# Reshaping a minibinder against a Paenibacillus TrkA-N domain protein

A phenylalanine on a loop was the lone aromatic residue at this site on a TrkA-N domain-containing protein from Paenibacillus. The rest of the site mixed aliphatic helix surfaces with polar and basic side chains. All structures and binding outcomes here came from computational prediction, and none was measured.

Target sequence: MSVEDDDVIIVSAGSKPGRLFIKTLRMKGLPFAIIVSSEHERKEMQRLYAEPVIQVDFSEQAPEPPDFHVGNVFLFEESLPVCCKYIQVCRSWTCKPIYVITERSKPRLIYRGLGATHVIYSRGSDCSFLL

Starting minibinder, 86 residues: MEEEEEEEEEEEEEEELKEEMKIFFKESREYFKKNPHGGENISILLSDLKGLIKIMLYFIFSLGGSFDKWFEEMLEQLLKIVFKIQ

Modelled complex:
Amino acid sequence: MSVEDDDVIIVSAGSKPGRLFIKTLRMKGLPFAIIVSSEHERKEMQRLYAEPVIQVDFSEQAPEPPDFHVGNVFLFEESLPVCCKYIQVCRSWTCKPIYVITERSKPRLIYRGLGATHVIYSRGSDCSFLL
Amino acid sequence: MEEEEEEEEEEEEEEELKEEMKIFFKESREYFKKNPHGGENISILLSDLKGLIKIMLYFIFSLGGSFDKWFEEMLEQLLKIVFKIQ
Repeated sequence: MSVEDDDVIIVSAGSKPGRLFIKTLRMKGLPFAIIVSSEHERKEMQRLYAEPVIQVDFSEQAPEPPDFHVGNVFLFEESLPVCCKYIQVCRSWTCKPIYVITERSKPRLIYRGLGATHVIYSRGSDCSFLL
Repeated sequence: MEEEEEEEEEEEEEEELKEEMKIFFKESREYFKKNPHGGENISILLSDLKGLIKIMLYFIFSLGGSFDKWFEEMLEQLLKIVFKIQ
């Protein structure tokens, strides 16, 4: 897989593992954007982070892609229906790997069927090995 | 080459997907109870269901899965969610 120098990683950060992953992204100097699903989350993330925050409008079937090239996607699952929407939206933006990090052993077939490349079971462990 | 083993694997995947669909509807109901803003919750559900319906149709047409009971159960779960939200 060729690496695009200007690719921007998408990450969800509502959980502690996601926030730890963001620290790793910053330490490695990797550009990223944060995906959220509500206005409350958008304001909270914009207060905490300088990086771009993408709010998904669930009323839109095919949200417009961001102005940057979307790279790998790392979704730290907290809510199954929201995670399903994130997978579908991100798959419409990029063909690169979409990782779902979950603390549950199920569901994995649904996530893979919607477009996730990898579904990783983790109990809040550091996921920097994915980078 | 071993057609019986492939059929058993396909049946196991179909049953696993059915179980995951039940989990999806259960967790969607729990999510909407915690987040009772009907319009946004309905949009999330409809968007997810469009993707899930494509997966189910792929299973039915490509792998010979059953259409009747699955479809009825899916519709019943959808109605329970919409009814409780509205």

The binder's first helix lay along target Leu80 and the stretch from Arg104 to Ile110. Its second helix ran from target Phe58 past Pro81, Lys85 and Gln88 to Leu114. Each variant was made from, and compared with, the best design up to that point, called the parent sequence.

## 1. L17V

L17V made the design less likely to bind, by the model. Binder Leu17, in the first helix, had only grazed target Leu109 and Ile110, yet with valine the binder could not be placed reliably. Valine is shorter and less suited to helices, which may have mattered more than those faint contacts suggested.

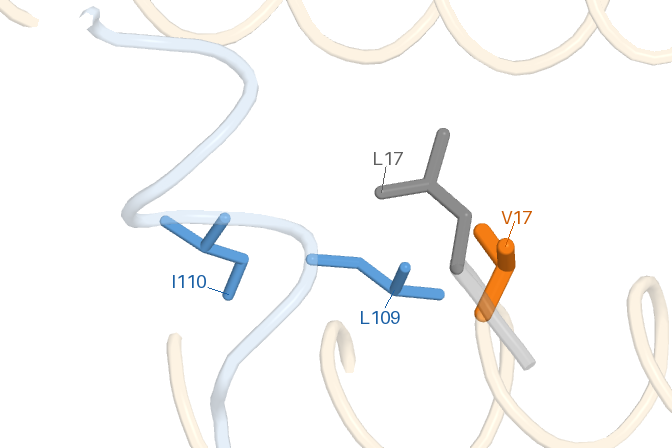
L17V beside target Leu109 and Ile110, with the old side chain gray, the new one orange and target residues blue. Each close-up shows one of several predicted models, with close polar atoms joined by dashes; the text follows the consensus of the predictions, so the two can differ.

## 2. E27M+G51K

The predicted effect of E27M+G51K was negative. In the first helix, Glu27 had rested against target Leu80 and formed a salt bridge with Arg104, while Gly51 in the second had brushed target Gln88 and Leu114. No dependable complex emerged. Removing an acid and adding a lysine could both be unfavorable at a basic site, but their effects were not separated.

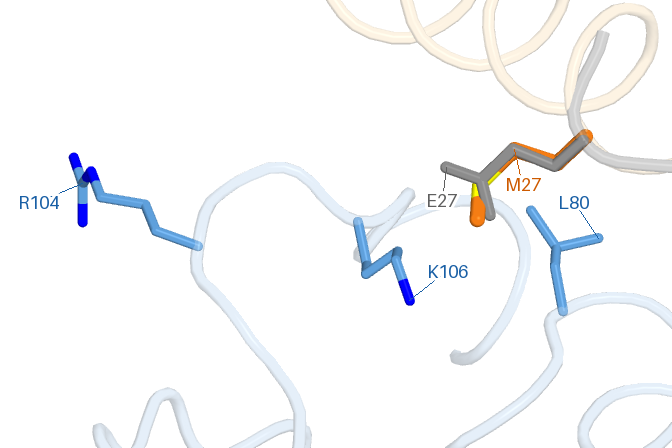
E27M with target Leu80, Arg104 and Lys106.

## 3. I53K+V82Y

Computed binding went down with I53K+V82Y. Neither binder residue, Ile53 in the second helix or Val82 in the third, had made lasting contact with the target, yet the binding mode became uncertain. The changes may have disturbed the binder's own packing.

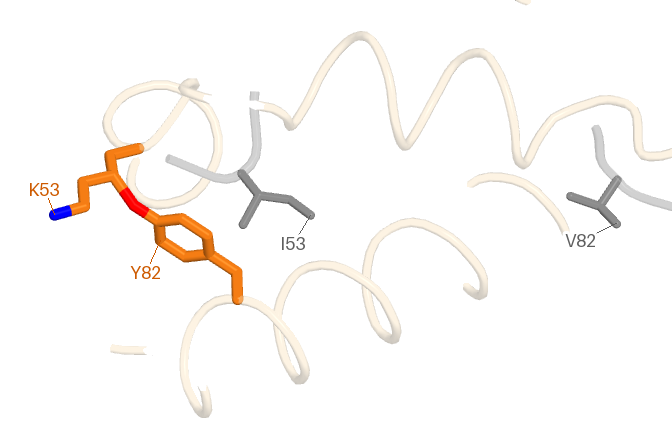
I53K+V82Y overlaid on the parent's pose, with no target residue near enough to show.

## 4. I44M

With I44M, computed binding went up. Ile44, in the second helix, had touched target Phe58 and Pro81. Methionine kept both and also reached target Val82 and Lys85, suggesting that a longer, flexible chain fitted this surface better. Elsewhere, binder Leu17 settled against target Leu109, while binder Met21 eased away from target Ile110. This variant became the parent sequence.

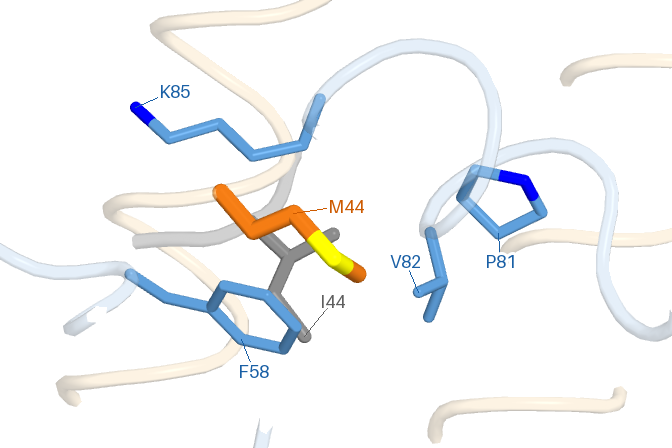
I44M among target Phe58, Pro81, Val82 and Lys85.

## 5. S47Q

S47Q had a strongly negative predicted effect. Ser47, in the second helix, had lain against target Lys85 and hydrogen-bonded to it. With glutamine, the model found no convincing placement for the binder. Glutamine can also form hydrogen bonds, so its extra length was the likelier difficulty.

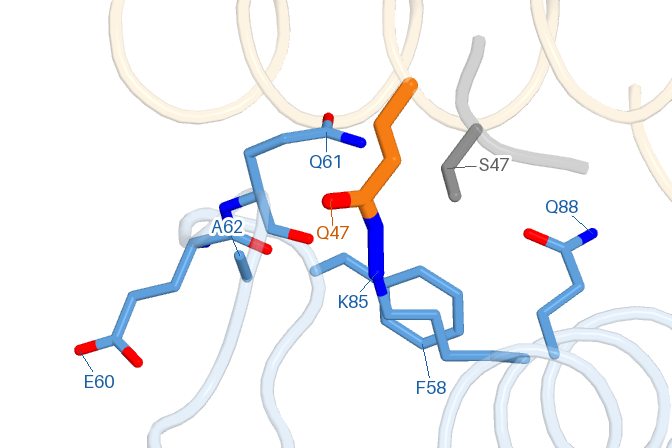
S47Q with target Phe58, Glu60, Gln61, Ala62, Lys85 and Gln88.

## 6. N41V

By the model, N41V left the design far less likely to bind. Asn41, in the second helix, had no consistent partner on the target, but the complex became unreliable without it. The contacts did not explain this loss.

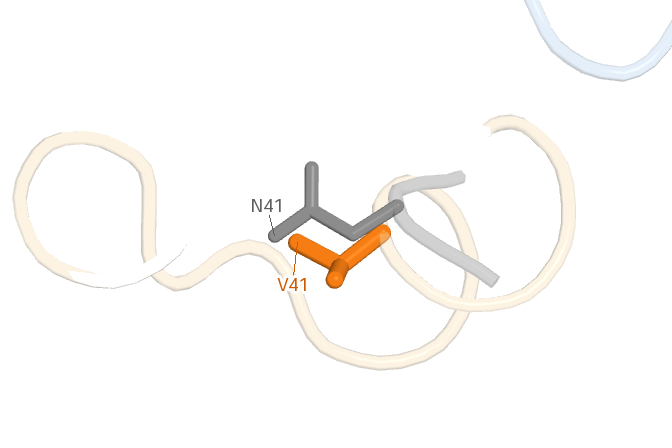
N41V overlaid on the parent's pose, with no target residue within drawing range.

## 7. E40A+L46M

The predicted effect of E40A+L46M, both in the second helix, was positive. Binder Glu40 had sat near target Asp57, placing two negative charges together. Alanine removed that pairing and nestled against target Phe58 and Ser59. Position 46 had no regular target contact before or after. Relief of repulsion was a plausible cause, although neither change was tested alone. Both were carried forward.

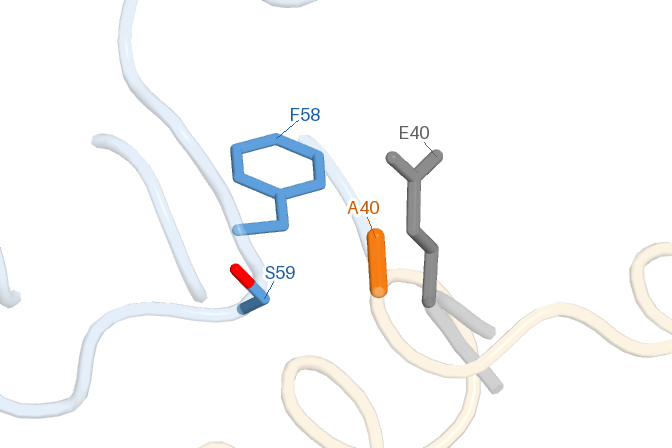
E40A next to target Phe58 and Ser59.

## 8. E20G+D48N

E20G+D48N made the design more likely to bind, by the model. Glu20, in the first helix, had hydrogen-bonded to the backbone of target Arg108, Leu109 and Ile110, whereas glycine made only glancing contacts. In the second helix, Asn48 preserved the aspartate's contact with target Cys84 and its hydrogen bonds to Gln88 and the Lys85 backbone, and added one to the Pro81 backbone.

Unlike a charged aspartate, asparagine can donate a hydrogen bond to a backbone carbonyl. That may have outweighed the contacts lost at position 20, though the credit could not be divided. Both changes entered the parent sequence.

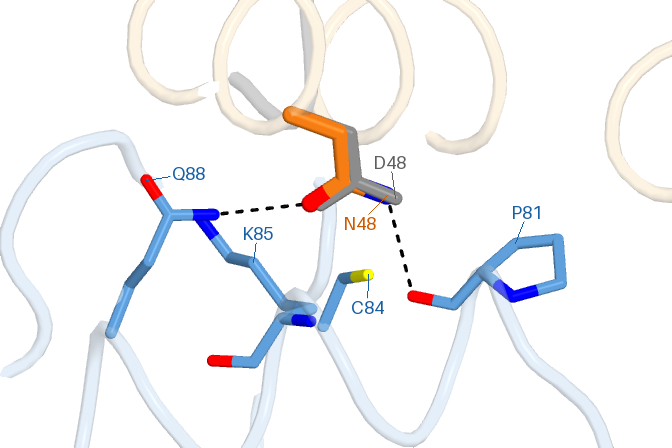
D48N with target Pro81, Cys84, Lys85 and Gln88.

## 9. M21V+K50V+L63R

Computed binding rose with M21V+K50V+L63R. Position 21, in the first helix, skimmed target Ile110 before and after, and positions 50 and 63, in the second, stayed out of steady contact. However, binder Ser47 gained a hydrogen bond to target Gln61, and binder Leu52 regained contact with target Ile110. The benefit may have been indirect and could not be assigned to one change. All three were kept.

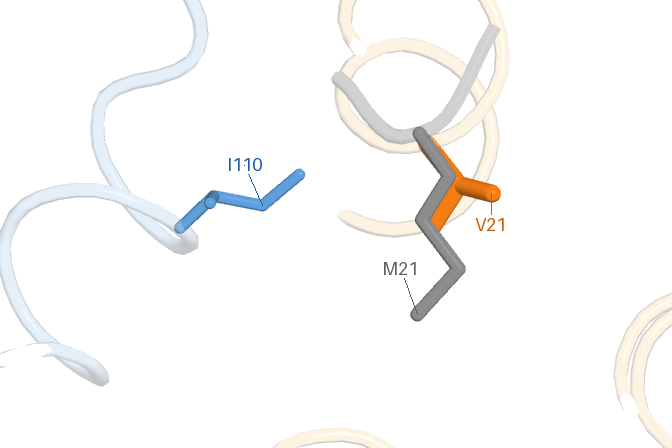
M21V near target Ile110.

## 10. F24V+M44Y+G51D

Computed binding fell sharply with F24V+M44Y+G51D. Phe24, in the first helix, had covered target Leu80, Cys84 and Ile110. Binder Met44 had spanned target Phe58, Pro81, Val82 and Lys85, and binder Gly51 had lain near target Gln88 and Leu114. The variant had no trustworthy bound structure. Lost packing at 24, crowding at 44 or a new charge at 51 could each have contributed.

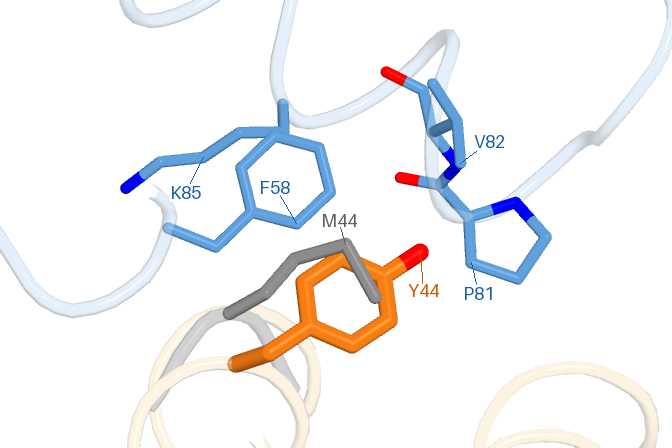
M44Y among target Phe58, Pro81, Val82 and Lys85.

## 11. E16M+E27L+I55V

The model rated E16M+E27L+I55V much less likely to bind. In the first helix, Glu16 and Glu27 had formed salt bridges with target Arg108 and Lys106, respectively. In the second, Ile55 had pressed against target Ile110, Gly113 and Leu114. The binder's position became doubtful, perhaps because it lost two complementary charges and some hydrophobic reach at once.

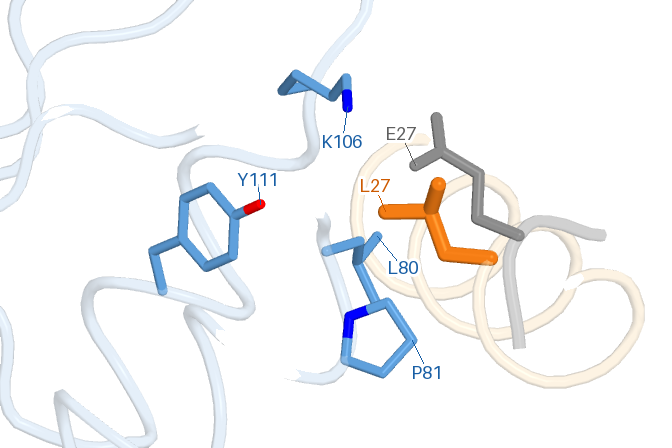
E27L overlaid on the parent's pose, with target Leu80, Pro81, Lys106 and Tyr111.

## 12. M44D+N48V+G51W

For M44D+N48V+G51W, the predicted effect was strongly negative. Binder Asp44 scarcely reached target Phe58 and Ser59, giving up methionine's broad packing, and Val48 lost all the asparagine's hydrogen bonds. Binder Trp51 did lie against target Gln88 and Leu114, which glycine had only approached, but the whole binder shifted. The new contacts apparently could not make up for the losses along the second helix.

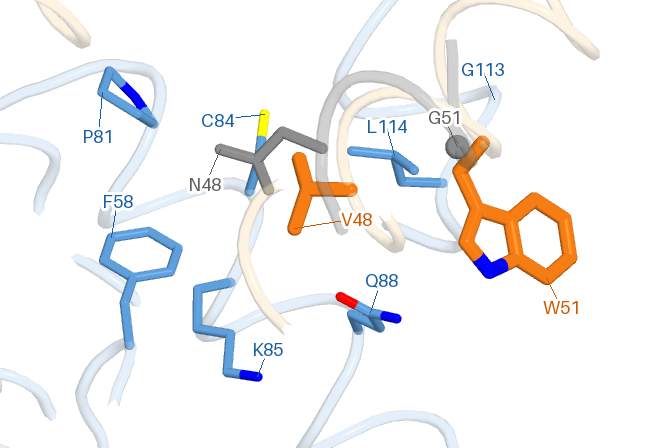
G51W and N48V with target Phe58, Pro81, Cys84, Lys85, Gln88, Gly113 and Leu114.

## 13. F71A

F71A left computed binding essentially unchanged. Neither phenylalanine nor alanine at this third-helix position engaged the target consistently, which fitted the neutral result. The parent sequence kept Phe71.

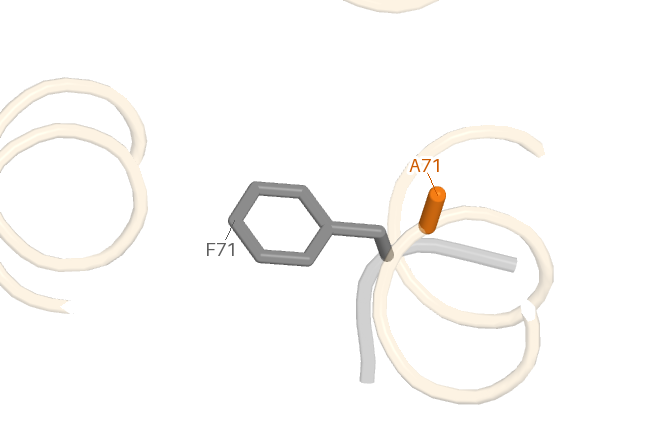
F71A, with no target residue close enough to appear.

## 14. I55R

I55R lowered computed binding. Binder Arg55 still touched target Gly113 and hydrogen-bonded to its backbone, but lost isoleucine's packing against target Ile110 and Leu114. Binder Ser43 and Ser47 also lost hydrogen bonds to the target's Ser59 backbone and Gln61. This patch seemed to suit a compact hydrophobic side chain better than a long, charged one.

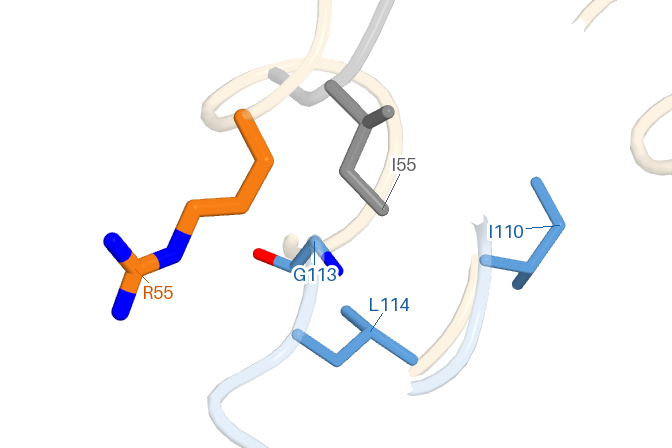
I55R beside target Ile110, Gly113 and Leu114.

## 15. N48S

N48S made the design far less likely to bind, by the model. Binder Asn48 had contacted target Cys84 and hydrogen-bonded to Gln88 and the backbones of Pro81 and Lys85. Serine managed only a faint touch on Gln88, probably being too short to span those partners. As a single change, this was the clearest evidence for the importance of position 48.

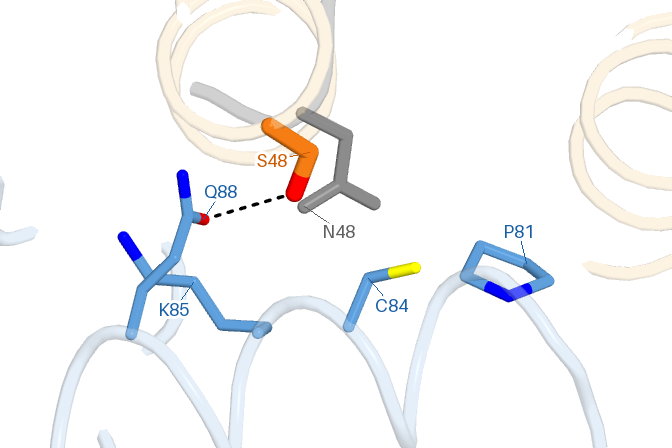
N48S with target Pro81, Cys84, Lys85 and Gln88.

## 16. F24Y

F24Y had a negative predicted effect. Binder Tyr24 stayed against target Leu80 but lost phenylalanine's contacts with Cys84 and Ile110. The added hydroxyl may have been hard to accommodate in these largely nonpolar surroundings, displacing the ring.

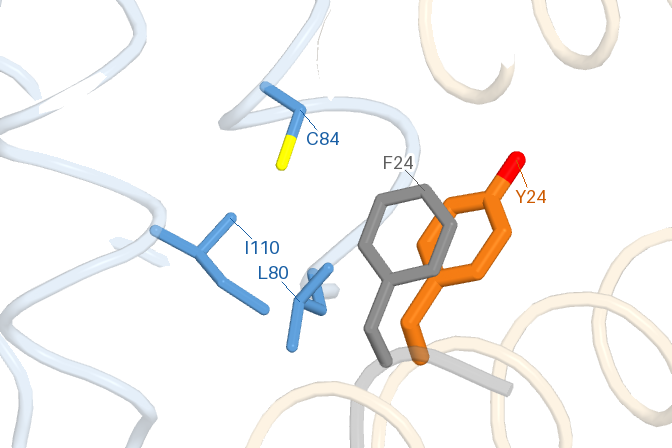
F24Y near target Leu80, Cys84 and Ile110.

## 17. I23E+S47Q

The predicted effect of I23E+S47Q was about neutral. Ile23, in the first helix, had lightly touched target Leu80, Ser105 and Pro107, whereas glutamate formed a salt bridge with target Arg104 and leaned on Lys106. Binder Gln47 kept serine's hydrogen bond to target Lys85, traded the one to Gln61 for packing, and bonded to the Phe58 backbone. Either both changes mattered little or they offset each other. The pair was not adopted.

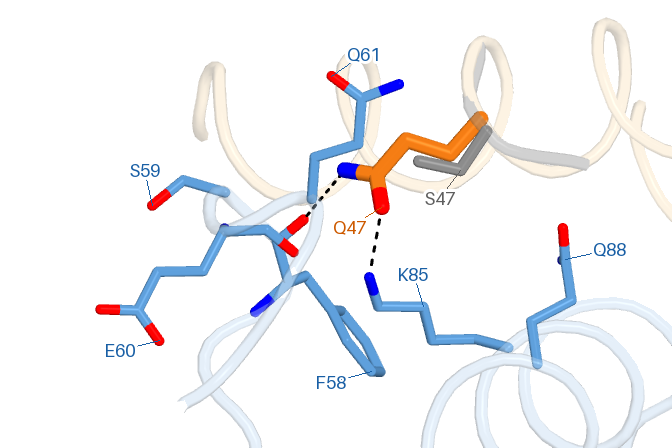
S47Q with target Phe58, Ser59, Glu60, Gln61, Lys85 and Gln88.

## 18. I23E

On its own, I23E raised computed binding. Binder Glu23 again paired with target Arg104 and lay against Lys106, replacing marginal hydrophobic contacts with a complementary charge. Binder Glu27 was no longer close to the like-charged target Glu77, although binder Phe24 lost contact with target Ile110. Comparison with the previous variant implied that S47Q had cancelled this gain, consistent with its earlier cost. I23E joined the parent sequence.

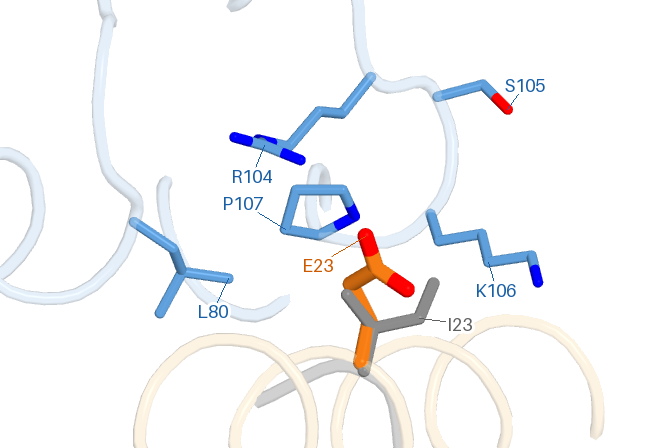
I23E with target Leu80, Arg104, Ser105, Lys106 and Pro107.

## 19. E27D

With E27D, the design was about as likely to bind as before, by the model. Binder Asp27 preserved glutamate's contact with target Leu80 and its salt bridge with Arg104, suggesting that charge mattered more here than length. The parent sequence retained Glu27.

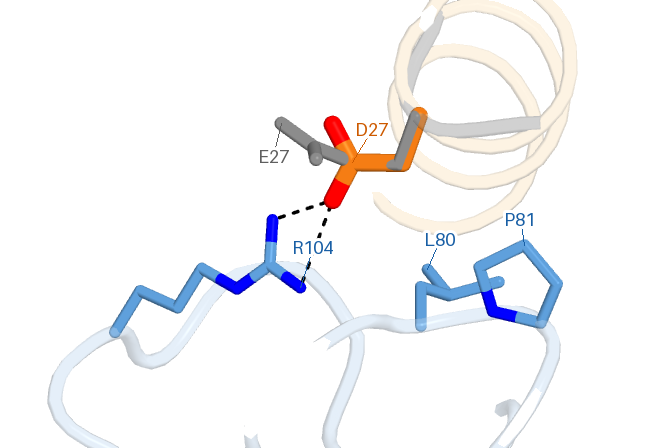
E27D beside target Leu80, Pro81 and Arg104.

## What the predictions favored

The best design was variant 18, which carried E20G+M21V+I23E+E40A+I44M+L46M+D48N+K50V+L63R. By the model, it was far more likely to bind than the starting design.

Final sequence: MEEEEEEEEEEEEEEELKEGVKEFFKESREYFKKNPHGGANISMLMSNLVGLIKIMLYFIFSRGGSFDKWFEEMLEQLLKIVFKIQ

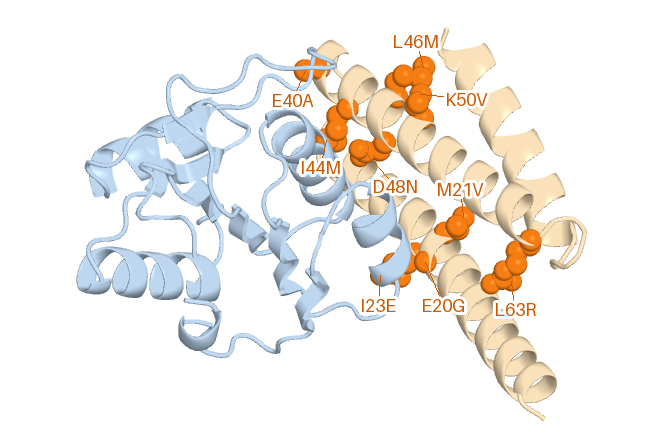
The whole final complex, with the target pale blue, the binder pale orange and side chains that differ from the start as orange spheres.

On the binder's second helix, the predictions favored a flexible, hydrophobic methionine at 44, reaching target Phe58, Pro81, Val82 and Lys85. They also favored asparagine at 48, able to hydrogen-bond to both the target backbone and Gln88. A small serine at 47 suited target Lys85, and isoleucine at 55 suited the patch around target Ile110 and Leu114. Alanine at 40 fitted beside target Phe58, though its support came from a paired change.

On the first helix, the predictions favored phenylalanine at 24 against target Leu80 and Cys84, and leucine at 17 beside target Leu109. Acids faced the target's basic residues, with Glu23 and either Glu27 or Asp27 meeting target Arg104. Binder Glu16 met target Arg108 but was never tested alone.

The single changes to avoid, by the model, were valine at 17, a ring hydroxyl at 24, glutamine at 47, serine at 48 and arginine at 55. Valine at 41 was also costly, even though Asn41 lacked a steady target contact. Combined changes gave weaker grounds for avoiding an acid near target Asp57, the loss of the acids at 16 and 27, and large or charged replacements for binder Gly51.